A binder for this site on the delta subunit of ATP synthase from Chlorobium phaeovibrioides faced a mixed chemical problem. The largely helical surface set acidic and basic side chains beside leucines and isoleucines, and covering a charged group costs water contacts that a partner must replace.

Target sequence: MSSVIASRRYAYAFLSAAEAGGFLETVTGEMQMVGETLAASRDLQRALASPLINADRKTHLLEEIFAEAVGDKMMLFLRLIAHKKRAGILGGITQEFAALLDEKNGIVNAAVTSATELSDSQQKALSRSLEGYTGKKVRSAMKIDESLIGGLSVKIGDTIFDGSVRHQLQLLREKLVAVEA

Starting antibody Fv: VH: DVQLQESGPSLVKPSQTLSLTCSVTGDSKEYTRWSWIRKFPGNRLEYMGYVRLDGDTYYNPSLKSRISITRDTSKNQYYLDLNSVTTEDTATYYCANGGLAYWGQGTLVTVSA VL: DIVLTQSPATLSVTPGNSVSLSCRASQSVILLLHWYQQKSHESPRLLIKYIKQSVSGIPSRFSGSGSGTDFTLSINSVETEDFGMYFCQQSYLGSKTFGGGTKLEIK

In silico complex, binder last:
């Protein structure tokens, strides 16, 4: 089983249990904090992935960091992950949990790469255009890549919208001319 | 916040069992492990072990044949028993939460004949 | 067991000066290294957690640094209330050990 599939399976099971038990809001914040803690420490990630550190030791490691930062439901989940020898994919689990929650809430994540920094008005216009296209709320993650010729690239899921700003302005202009006619 | 208070005898004879109680008050619901630590004459600190609310324990290997840490969650009390003490067990004993952020005031236990 | 070696054993300092206290681990403790202060007749007080993370209610003149096996507690502009014992403590892999301590005393 790939680590992505395993991560999603654990995330789905925990999200489902949290919904059924009425504690989803609490563990949503805690899962985000767990993910941020992992992202901030390569050494922690390496320790959790190491085959030289057994499950009991990984459980103690997670408890030392999280037992007094998260509630009992989250701590039980972390202990289960370590007991099942899946502590090494905990970062992936936190990412898949966030993705599943976005799916539940109708939020689409857009990866936006642009040649130059977008102004606030340009970011708003892009966001409205993407929400119009998708029919859903859009959360945009912005990145600057000066090697892009003439524009921006937007990735939503597997779909890439790769085009210049000039091309998109031309499409808008064509629509405006058609209305005046 | 959480408050911790150690209680028990201040004098124990060699070969007897040292028994201490940690009483926890305040907002303790988020803390699931409770620890015992001791400080010897000469300022050496030794972590002794913890008990979880589910009863599971961790003991320092140097003590594992003599130590027992238990709990009564209805009283919010946590107990240390140290068997077969010698004068080398003379120390100030502290309880604390699992993360060692909140400590009791400590109680001096002297082991002498 | 992981051995924590603190140096120096005693550090004499004039109030207002800055000092650094050393803690060396016999093996990597990742991020699980913490610093405590203990004054006479008081319980240990957590100063710095996870190498360098601040603790609520602790003055900003206390800071931590280090990685791997070598760690430092820094006190910028020591105040008279800072004199006492300082311990490092590690919690890696379920074990917990303390260093032997550094006594900070007035010069």
């Amino acid at each position: 089983m790939s680590s992505v599939i395993a991560s999603r399976r654990y995330a789905y099971a925990f999200l489902s249990a949290a919904e059924a038990g009425g504690f989803l809001e609490t563990v949503t914040g805690e899962m985000q904090m767990v993910g941020e803690t992992l992202a901030a420490s390569r050494d922690l990630q390496r320790a959790l992935a190491s085959p030289l550190i057994n499950a009991d030791r990984k459980t103690h490691l997670l408890e030392e960091i999280f037992a007094e930062a998260v509630g009992d439901k989250m701590m039980l989940f972390l202990r289960l992950i370590a007991h099942k020898k899946r502590a090494g994919i905990l970062g992936g689990i936190t990412q898949e949990f966030a993705a599943l929650l976005d799916e539940k809430n109708g939020i689409v994540n857009a990866a936006v790469t642009s040649a130059t920094e977008l102004s606030d008005s340009q970011q708003k216009a892009l966001s409205r255009s993407l929400e119009g296209y998708t029919g859903k709320k859009v959360r945009s993650a912005m990145k600057i890549d000066e090697s892009l010729i003439g524009g921006l690239s937007v990735k939503i899921g597997d779909t890439i919208f790769d085009g210049s700003v000039r091309h998109q302005l031309q499409l808008l202009r064509e629509k405006l001319v058609a209305v005046e006619a | 916040d959480v408050q911790l208070q150690e209680s028990g005898p201040s004098l124990v004879k060699p070969s007897q069992t040292l028994s201490l109680t940690c009483s926890v008050t305040g907002d303790s619901k988020e803390y699931t492990r409770w620890s015992w630590i001791r400080k010897f004459p000469g300022n050496r600190l030794e972590y002794m072990g913890y008990v979880r609310l589910d009863g599971d324990t961790y003991y320092n290997p140097s003590l594992k044949s003599r130590i027992s840490i238990t709990r009564d969650t209805s009283k919010n009390q946590y107990y240390l028993d140290l068997n077969s003490v010698t004068t080398e067990d003379t120390a100030t004993y502290y309880c604390a939460n699992g993360g060692l952020a909140y400590w009791g005031q400590g109680t001096l236990v002297t082991v002498s004949a | 067991d992981i051995v924590l070696t603190q140096s120096p054993a005693t550090l004499s300092v004039t109030p207002g000066n800055s000092v650094s206290l050393s803690c060396r681990a016999s093996q990597s403790v990742i991020l699980l290294l913490h610093w405590y202060q203990q004054k006479s007749h008081e319980s240990p007080r957590l100063l710095i957690k996870y190498i360098k993370q601040s603790v609520s209610g602790i003055p900003s003149r206390f800071s931590g640094s280090g990685s791997g096996t070598d760690f430092t507690l820094s006190i910028n502009s020591v105040e008279t209330e800072d004199f006492g014992m300082y311990f490092c403590q590690q919690s890696y892999l379920g074990s917990k050990t303390f260093g032997g301590g550094t006594k900070l005393e007035i010069k």

All structures and binding outcomes here came from computation, not experiment. Numbering runs sequentially along each chain.

Initially, the heavy chain faced target Glu63, Glu64 and Glu68, while the light chain reached from Glu64 across Leu44, Ile53, Leu61 and Ile65. Each variant was built on, and compared with, the best design so far, called the working design.

## Variant 1: CDR-H1 and CDR-H3

Three heavy-chain substitutions came together: tyrosine 31 to lysine, asparagine 97 to aspartate and glycine 99 to threonine. All three original residues contacted target Glu68, the last through its backbone.

The variant scored level with the starting design, which was kept. Thr99 packed against Glu68, but Lys31 found no steady partner, Asp97 put negative charge beside the glutamate, and heavy-chain Gly98 lost its hydrogen bond. Gains may have offset losses.

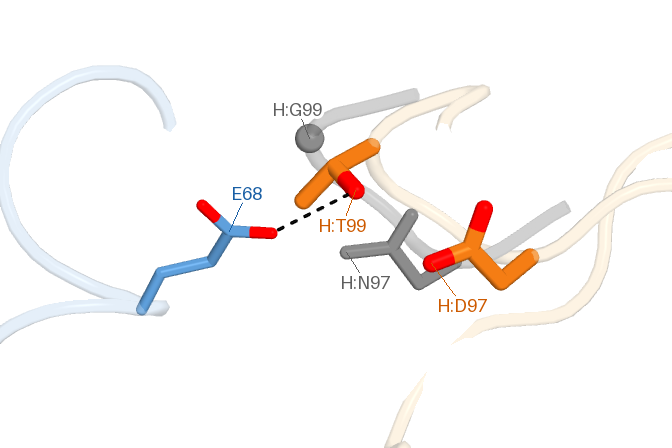
Heavy-chain glycine 99 to threonine and asparagine 97 to aspartate near target Glu68, with old side chains gray, new ones orange and target residues blue. These views use one predicted model apiece and draw its polar contacts as dashes; a bond that most other predictions lack is treated as absent in the text.

## Variant 2: Heavy-chain positions 33 and 99

Heavy-chain arginine 33 to alanine accompanied glycine 99 to leucine. Arg33 had lain against target Glu63 and formed a salt bridge with Glu64; Gly99 had bonded to Glu68.

The pair was predicted to destabilize the complex and was dropped. No reliable pose emerged. Removing a positive charge from this acidic patch was a plausible cause, though the leucine may have contributed.

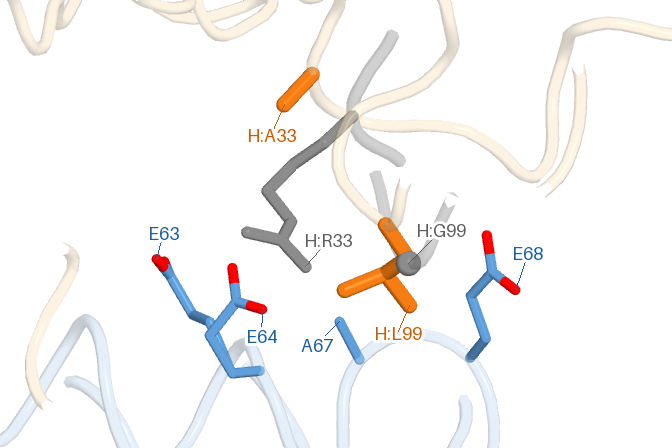
Heavy-chain glycine 99 to leucine and arginine 33 to alanine, with target Glu63, Glu64 and Glu68.

## Variant 3: Three loops

Heavy-chain threonine 32 to phenylalanine and glycine 99 to glutamine joined light-chain glycine 94 to alanine. Thr32 had grazed target Ala67, Gly99 had bonded to Glu68, and Gly94 had grazed His60.

The score was essentially unchanged, so the starting design stayed. Phe32 covered Ala67 and Glu68, Gln99 bonded to the Glu64 backbone, and Ala94 still only brushed His60. Why the added contacts brought no benefit was unclear.

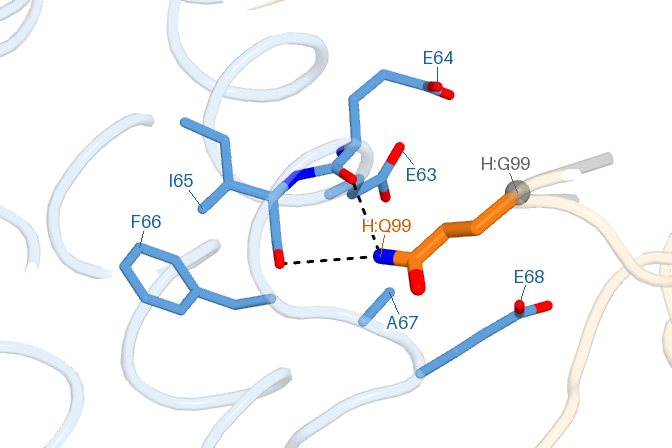
Heavy-chain glycine 99 to glutamine beside target residues Glu63 through Glu68.

## Variant 4: Heavy-chain positions 32 and 99

Heavy-chain threonine 32 to proline was paired with glycine 99 to threonine, replacing a faint contact with target Ala67 and a backbone bond to Glu68.

This variant scored above the start and became the working design. Both new residues packed against Glu68, and Thr99 also hydrogen-bonded to it. A hydroxyl suits a carboxylate, and proline may have steadied the loop. Thr99 had brought no net gain in variant 1, so its setting probably mattered.

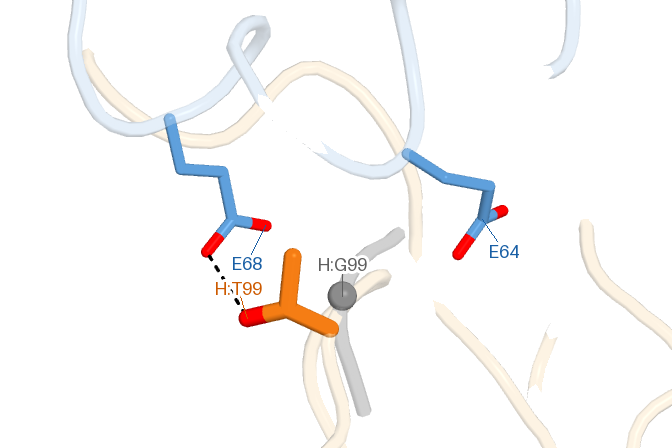
Heavy-chain glycine 99 to threonine, with target Glu64 and Glu68.

## Variant 5: CDR-H3 and CDR-L1

Heavy-chain threonine 99 to histidine came with light-chain isoleucine 30 to phenylalanine. Thr99 had held target Glu68, and Ile30 had rested against Asp43.

By the score, the result was far inferior, and it was discarded. The binder could not be placed with confidence. Histidine may have fitted poorly beside Glu68, but this pair alone could not separate the two effects.

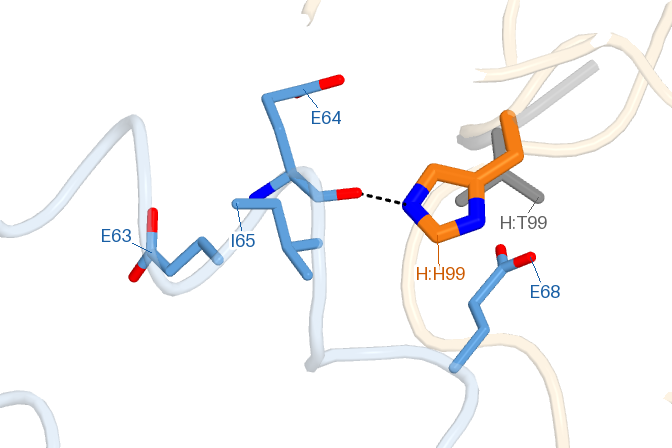
Heavy-chain threonine 99 to histidine near target Glu63, Glu64, Ile65 and Glu68.

## Variant 6: The same two positions

Heavy-chain threonine 99 to glycine and light-chain isoleucine 30 to glycine removed side chains that had touched target Glu68 and Asp43, respectively.

The variant scored far below the working design and was set aside, with no dependable pose. Glycine gives up packing and loosens loops, which may have hurt here, although the starting design had tolerated Gly99.

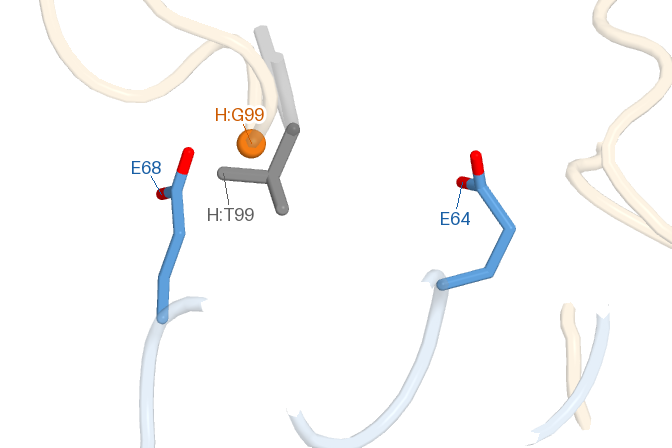
Heavy-chain threonine 99 to glycine, overlaid on the earlier pose, with target Glu64 and Glu68.

## Variant 7: CDR-H3 and CDR-L3

Heavy-chain threonine 99 to arginine was combined with light-chain serine 91 to histidine. Thr99 had bonded to target Glu68, while Ser91 had sat against Glu64.

Marked destabilization was predicted, and neither was kept. The pose was uncertain. Arginine complements glutamate in charge, but either larger side chain may have crowded the helix.

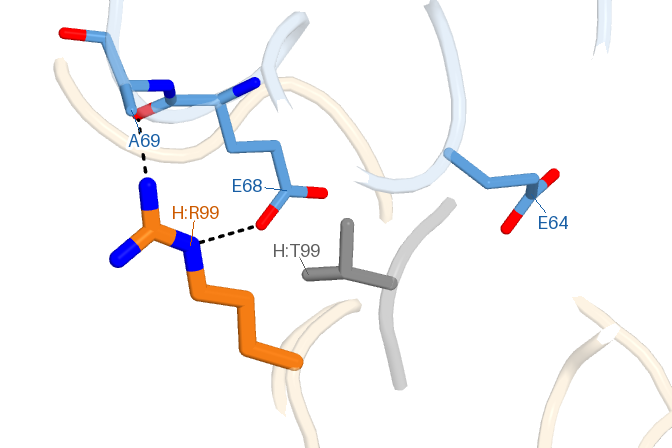
Heavy-chain threonine 99 to arginine near target Glu64, Glu68 and Ala69.

## Variant 8: CDR-L1 and CDR-L3

The light chain received isoleucine 30 to phenylalanine and glycine 94 to arginine. Ile30 had contacted target Asp43, and the Gly94 backbone had bonded to His60.

The pair was predicted to stabilize the complex greatly, and both were carried forward. Phe30 now lay on Ala47 and Ile53, nonpolar partners suited to its ring. Arg94 formed a salt bridge with Asp56 and packed against His60. Either could have driven the gain, and Phe30's presence here cast suspicion on His99 in variant 5.

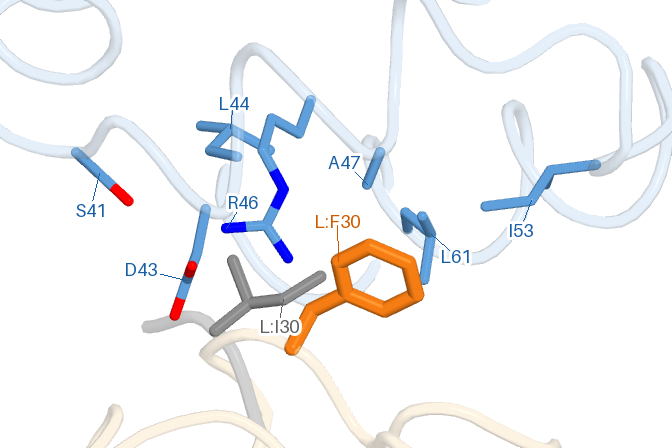
Light-chain isoleucine 30 to phenylalanine among target residues including Asp43, Ala47 and Ile53.

## Variant 9: CDR-H1 and CDR-L3

Heavy-chain serine 28 to glutamine accompanied light-chain leucine 93 to aspartate. Ser28 had no steady target contact; Leu93 had leaned on target Arg57.

The score barely moved, and the working design stood. Gln28 remained unengaged. Asp93 formed a salt bridge with Arg57, but light-chain Tyr92 lost its hydrogen bond to Arg57 and Arg94 its bridge to Asp56, suggesting an even trade.

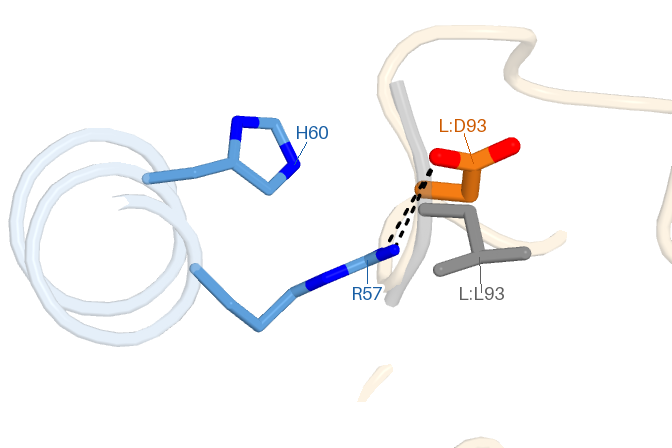
Light-chain leucine 93 to aspartate, with target Arg57 and His60.

## Variant 10: Positions 99, 30 and 94

Heavy-chain threonine 99 to glycine joined light-chain phenylalanine 30 to glycine and arginine 94 to proline. Thr99 had engaged target Glu68, Phe30 had covered Ala47 and Ile53, and Arg94 had reached Asp56 and His60.

This combination scored far below the working design and was abandoned. No credible pose was found, probably because three separate contact points were stripped at once.

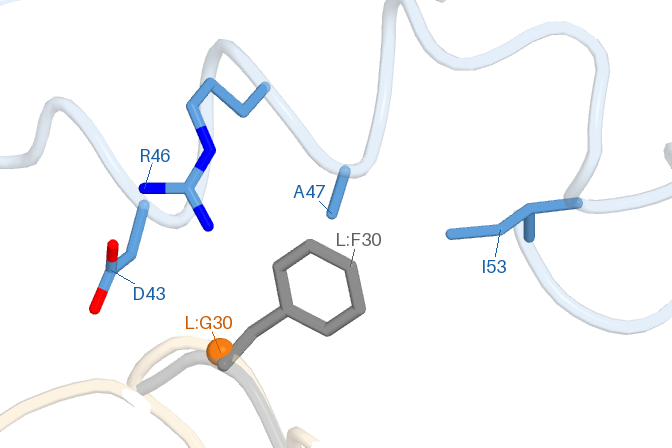
Light-chain phenylalanine 30 to glycine, overlaid on the earlier pose, with target Asp43, Arg46, Ala47 and Ile53.

## Variant 11: CDR-H2 and CDR-L3

Heavy-chain arginine 52 to glutamate came with light-chain serine 91 to asparagine. Arg52 had paired with target Glu63 despite lying near Arg79. Ser91 had hydrogen-bonded to His60 and Glu64.

The variant was much inferior by the score and went no further. Its placement was unreliable. Repulsion from Glu63 may have outweighed any relief near Arg79, and asparagine may have disturbed serine's close fit.

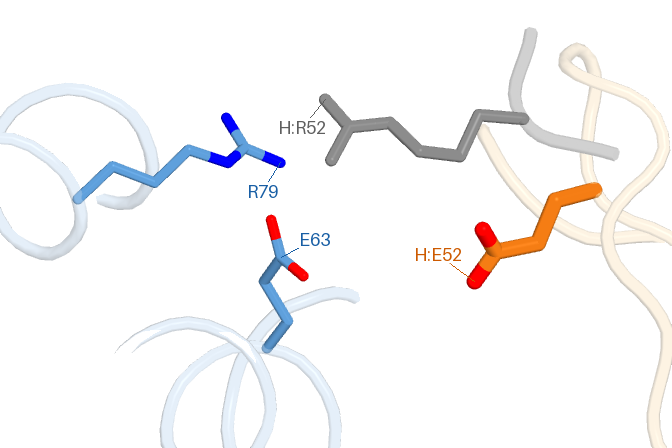
Heavy-chain arginine 52 to glutamate, with target Glu63 and Arg79.

## Variant 12: Positions 31 and 94

Heavy-chain tyrosine 31 to tryptophan was paired with light-chain arginine 94 to glycine. Tyr31 had packed against target Glu68, and Arg94 had contacted Asp56 and His60.

These substitutions were predicted to destabilize the complex and were not retained. Trp31 preserved the Glu68 contact, whereas Gly94 merely skimmed Arg57 and His60. Losing the arginine was therefore the likelier cause.

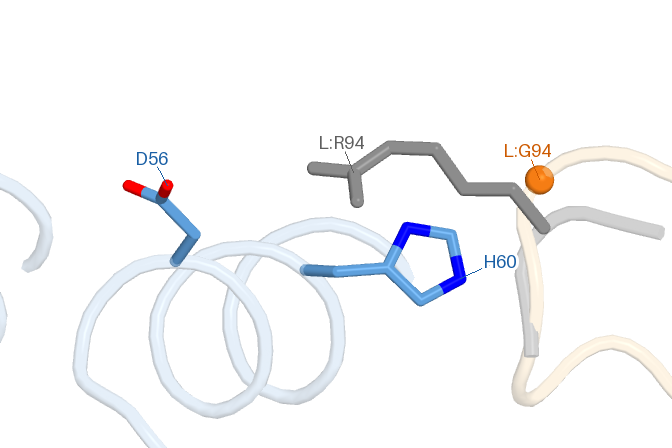
Light-chain arginine 94 to glycine, with target Asp56 and His60.

## Variant 13: Three light-chain positions

The light-chain substitutions were leucine 31 to methionine, leucine 93 to aspartate and serine 95 to leucine. Leu31 had touched target Leu44 and Ile65, Leu93 had touched Arg57, and Ser95 had no regular partner.

The trio proved superior by the score and became the working design. Flexible Met31 kept both nonpolar contacts and also reached Asp43. Asp93 again paired with Arg57 while Arg94 lost Asp56, and Leu95 made no steady contact. Since Asp93 had appeared neutral in variant 9, Met31 was a plausible contributor, though an indirect effect of Leu95 remained possible.

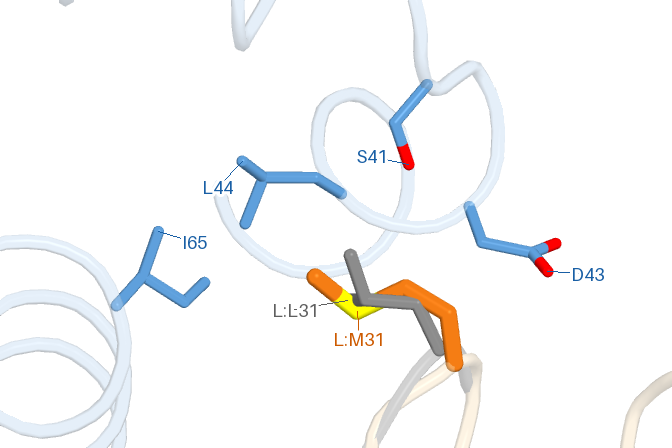
Light-chain leucine 31 to methionine, with target Ser41, Asp43, Leu44 and Ile65.

## Variant 14: Around the glutamates

Heavy-chain tyrosine 31 to arginine and threonine 99 to tyrosine joined light-chain serine 91 to glycine. Tyr31 and Thr99 had contacted target Glu68; Ser91 had engaged His60 and Glu64.

The variant scored below the working design, which was retained. Arg31 bridged to Glu68, and Tyr99 spread along the helix from Glu63 to Glu68. However, heavy-chain positions 98 and 99 lost their hydrogen bonds to Glu68, and Gly91 no longer packed against Glu64. Those losses apparently outweighed the additions.

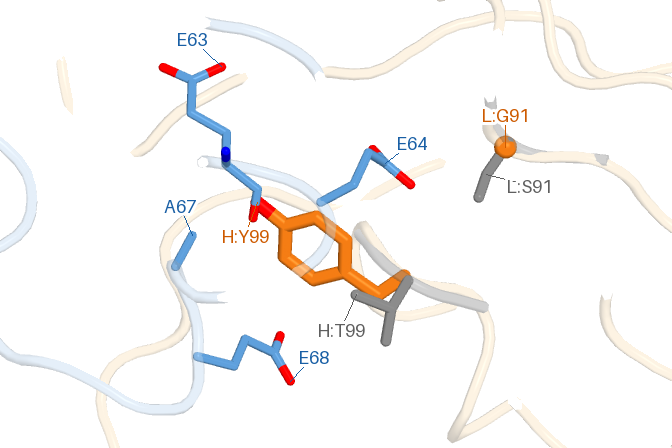
Heavy-chain threonine 99 to tyrosine and light-chain serine 91 to glycine, with target Glu63, Glu64, Ala67 and Glu68.

## Variant 15: An arginine and two tyrosines

Heavy-chain arginine 52 to serine accompanied light-chain tyrosine 50 to isoleucine and tyrosine 92 to threonine. Arg52 had bridged to target Glu63, Tyr50 had contacted Ile65 and the Glu64 backbone, and Tyr92 had covered Arg57 and Leu61.

A less stable complex was predicted, so none was adopted. Ser52 lost touch with the target, while Ile50 and Thr92 only grazed it. Heavy-chain Arg33 picked up a bridge to Glu63, but the shorter side chains probably sacrificed too much packing.

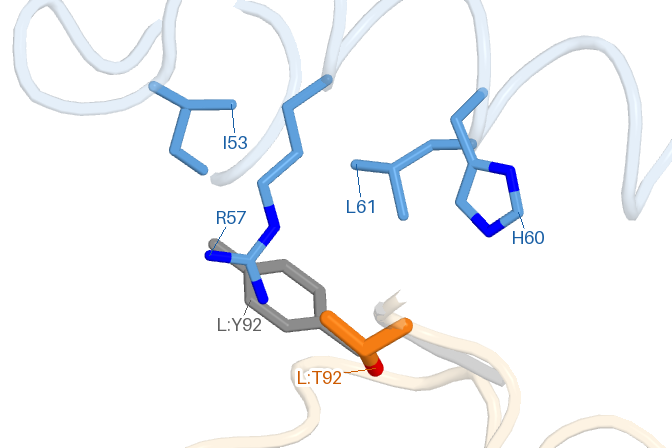
Light-chain tyrosine 92 to threonine, with target Ile53, Arg57, His60 and Leu61.

## Variant 16: Positions 98, 30 and 94

Heavy-chain glycine 98 to lysine came with light-chain phenylalanine 30 to tyrosine and arginine 94 to asparagine. Gly98 had bonded to target Glu68, Phe30 had covered Arg46, Ala47 and Ile53, and Arg94 had rested on His60.

The score fell far below that of the working design, and the variant was rejected. Tyr30 kept Ala47 and Ile53, and Asn94 hydrogen-bonded to His60. Lys98 bonded to the Glu63 and Glu64 backbone, while heavy-chain Thr99 lost its packing and backbone bond with Glu68. Displacement of CDR-H3 was a plausible explanation.

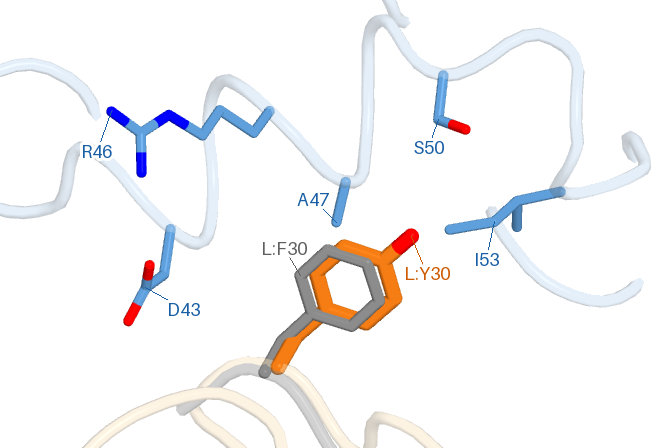
Light-chain phenylalanine 30 to tyrosine near target Arg46, Ala47 and Ile53.

## What the target asked of a binder

Variant 13 was the best overall, scoring far above the start with a confidently predicted interface. It carried heavy-chain Pro32 and Thr99, and light-chain Phe30, Met31, Asp93, Arg94 and Leu95.

Final design: VH: DVQLQESGPSLVKPSQTLSLTCSVTGDSKEYPRWSWIRKFPGNRLEYMGYVRLDGDTYYNPSLKSRISITRDTSKNQYYLDLNSVTTEDTATYYCANGTLAYWGQGTLVTVSA VL: DIVLTQSPATLSVTPGNSVSLSCRASQSVFMLLHWYQQKSHESPRLLIKYIKQSVSGIPSRFSGSGSGTDFTLSINSVETEDFGMYFCQQSYDRLKTFGGGTKLEIK

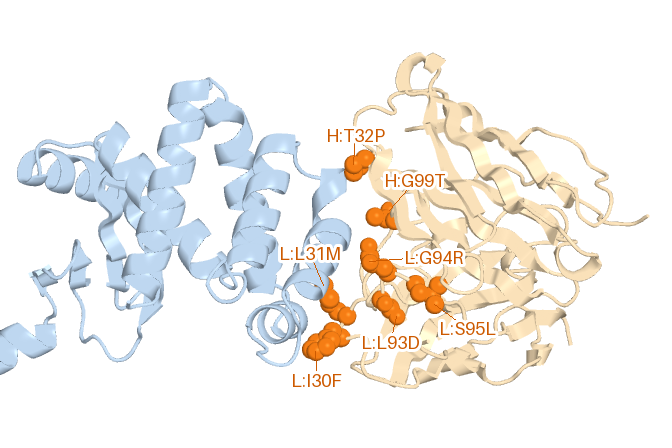
The final complex, with the target pale blue, the binder pale orange and side chains differing from the start as orange spheres.

The predictions favored positive partners for two target glutamates: heavy-chain Arg52 for Glu63, and heavy-chain Arg33 with light-chain Lys96 for Glu64. Target Glu68 was best served by compact hydrogen-bonding residues, heavy-chain Asn97, Gly98 and Thr99, flanked by Tyr31 and Pro32.

On the light chain, they favored nonpolar or aromatic cover: Phe30 on target Ala47 and Ile53, Met31 on Leu44 and Ile65, Leu32 and Tyr92 on Leu61, and Tyr50 on Ile65. Small Ser91 fitted beside target Glu64, and long Arg94 lay against His60. Leucine and aspartate both served at light-chain position 93, opposite target Arg57.

The predictions disfavored removing the interface arginines, shrinking the light-chain aromatics, replacing light-chain Ser91, and putting bulky residues in place of heavy-chain Gly98 or Thr99. Because every variant combined substitutions, these preferences remained inferences about individual positions.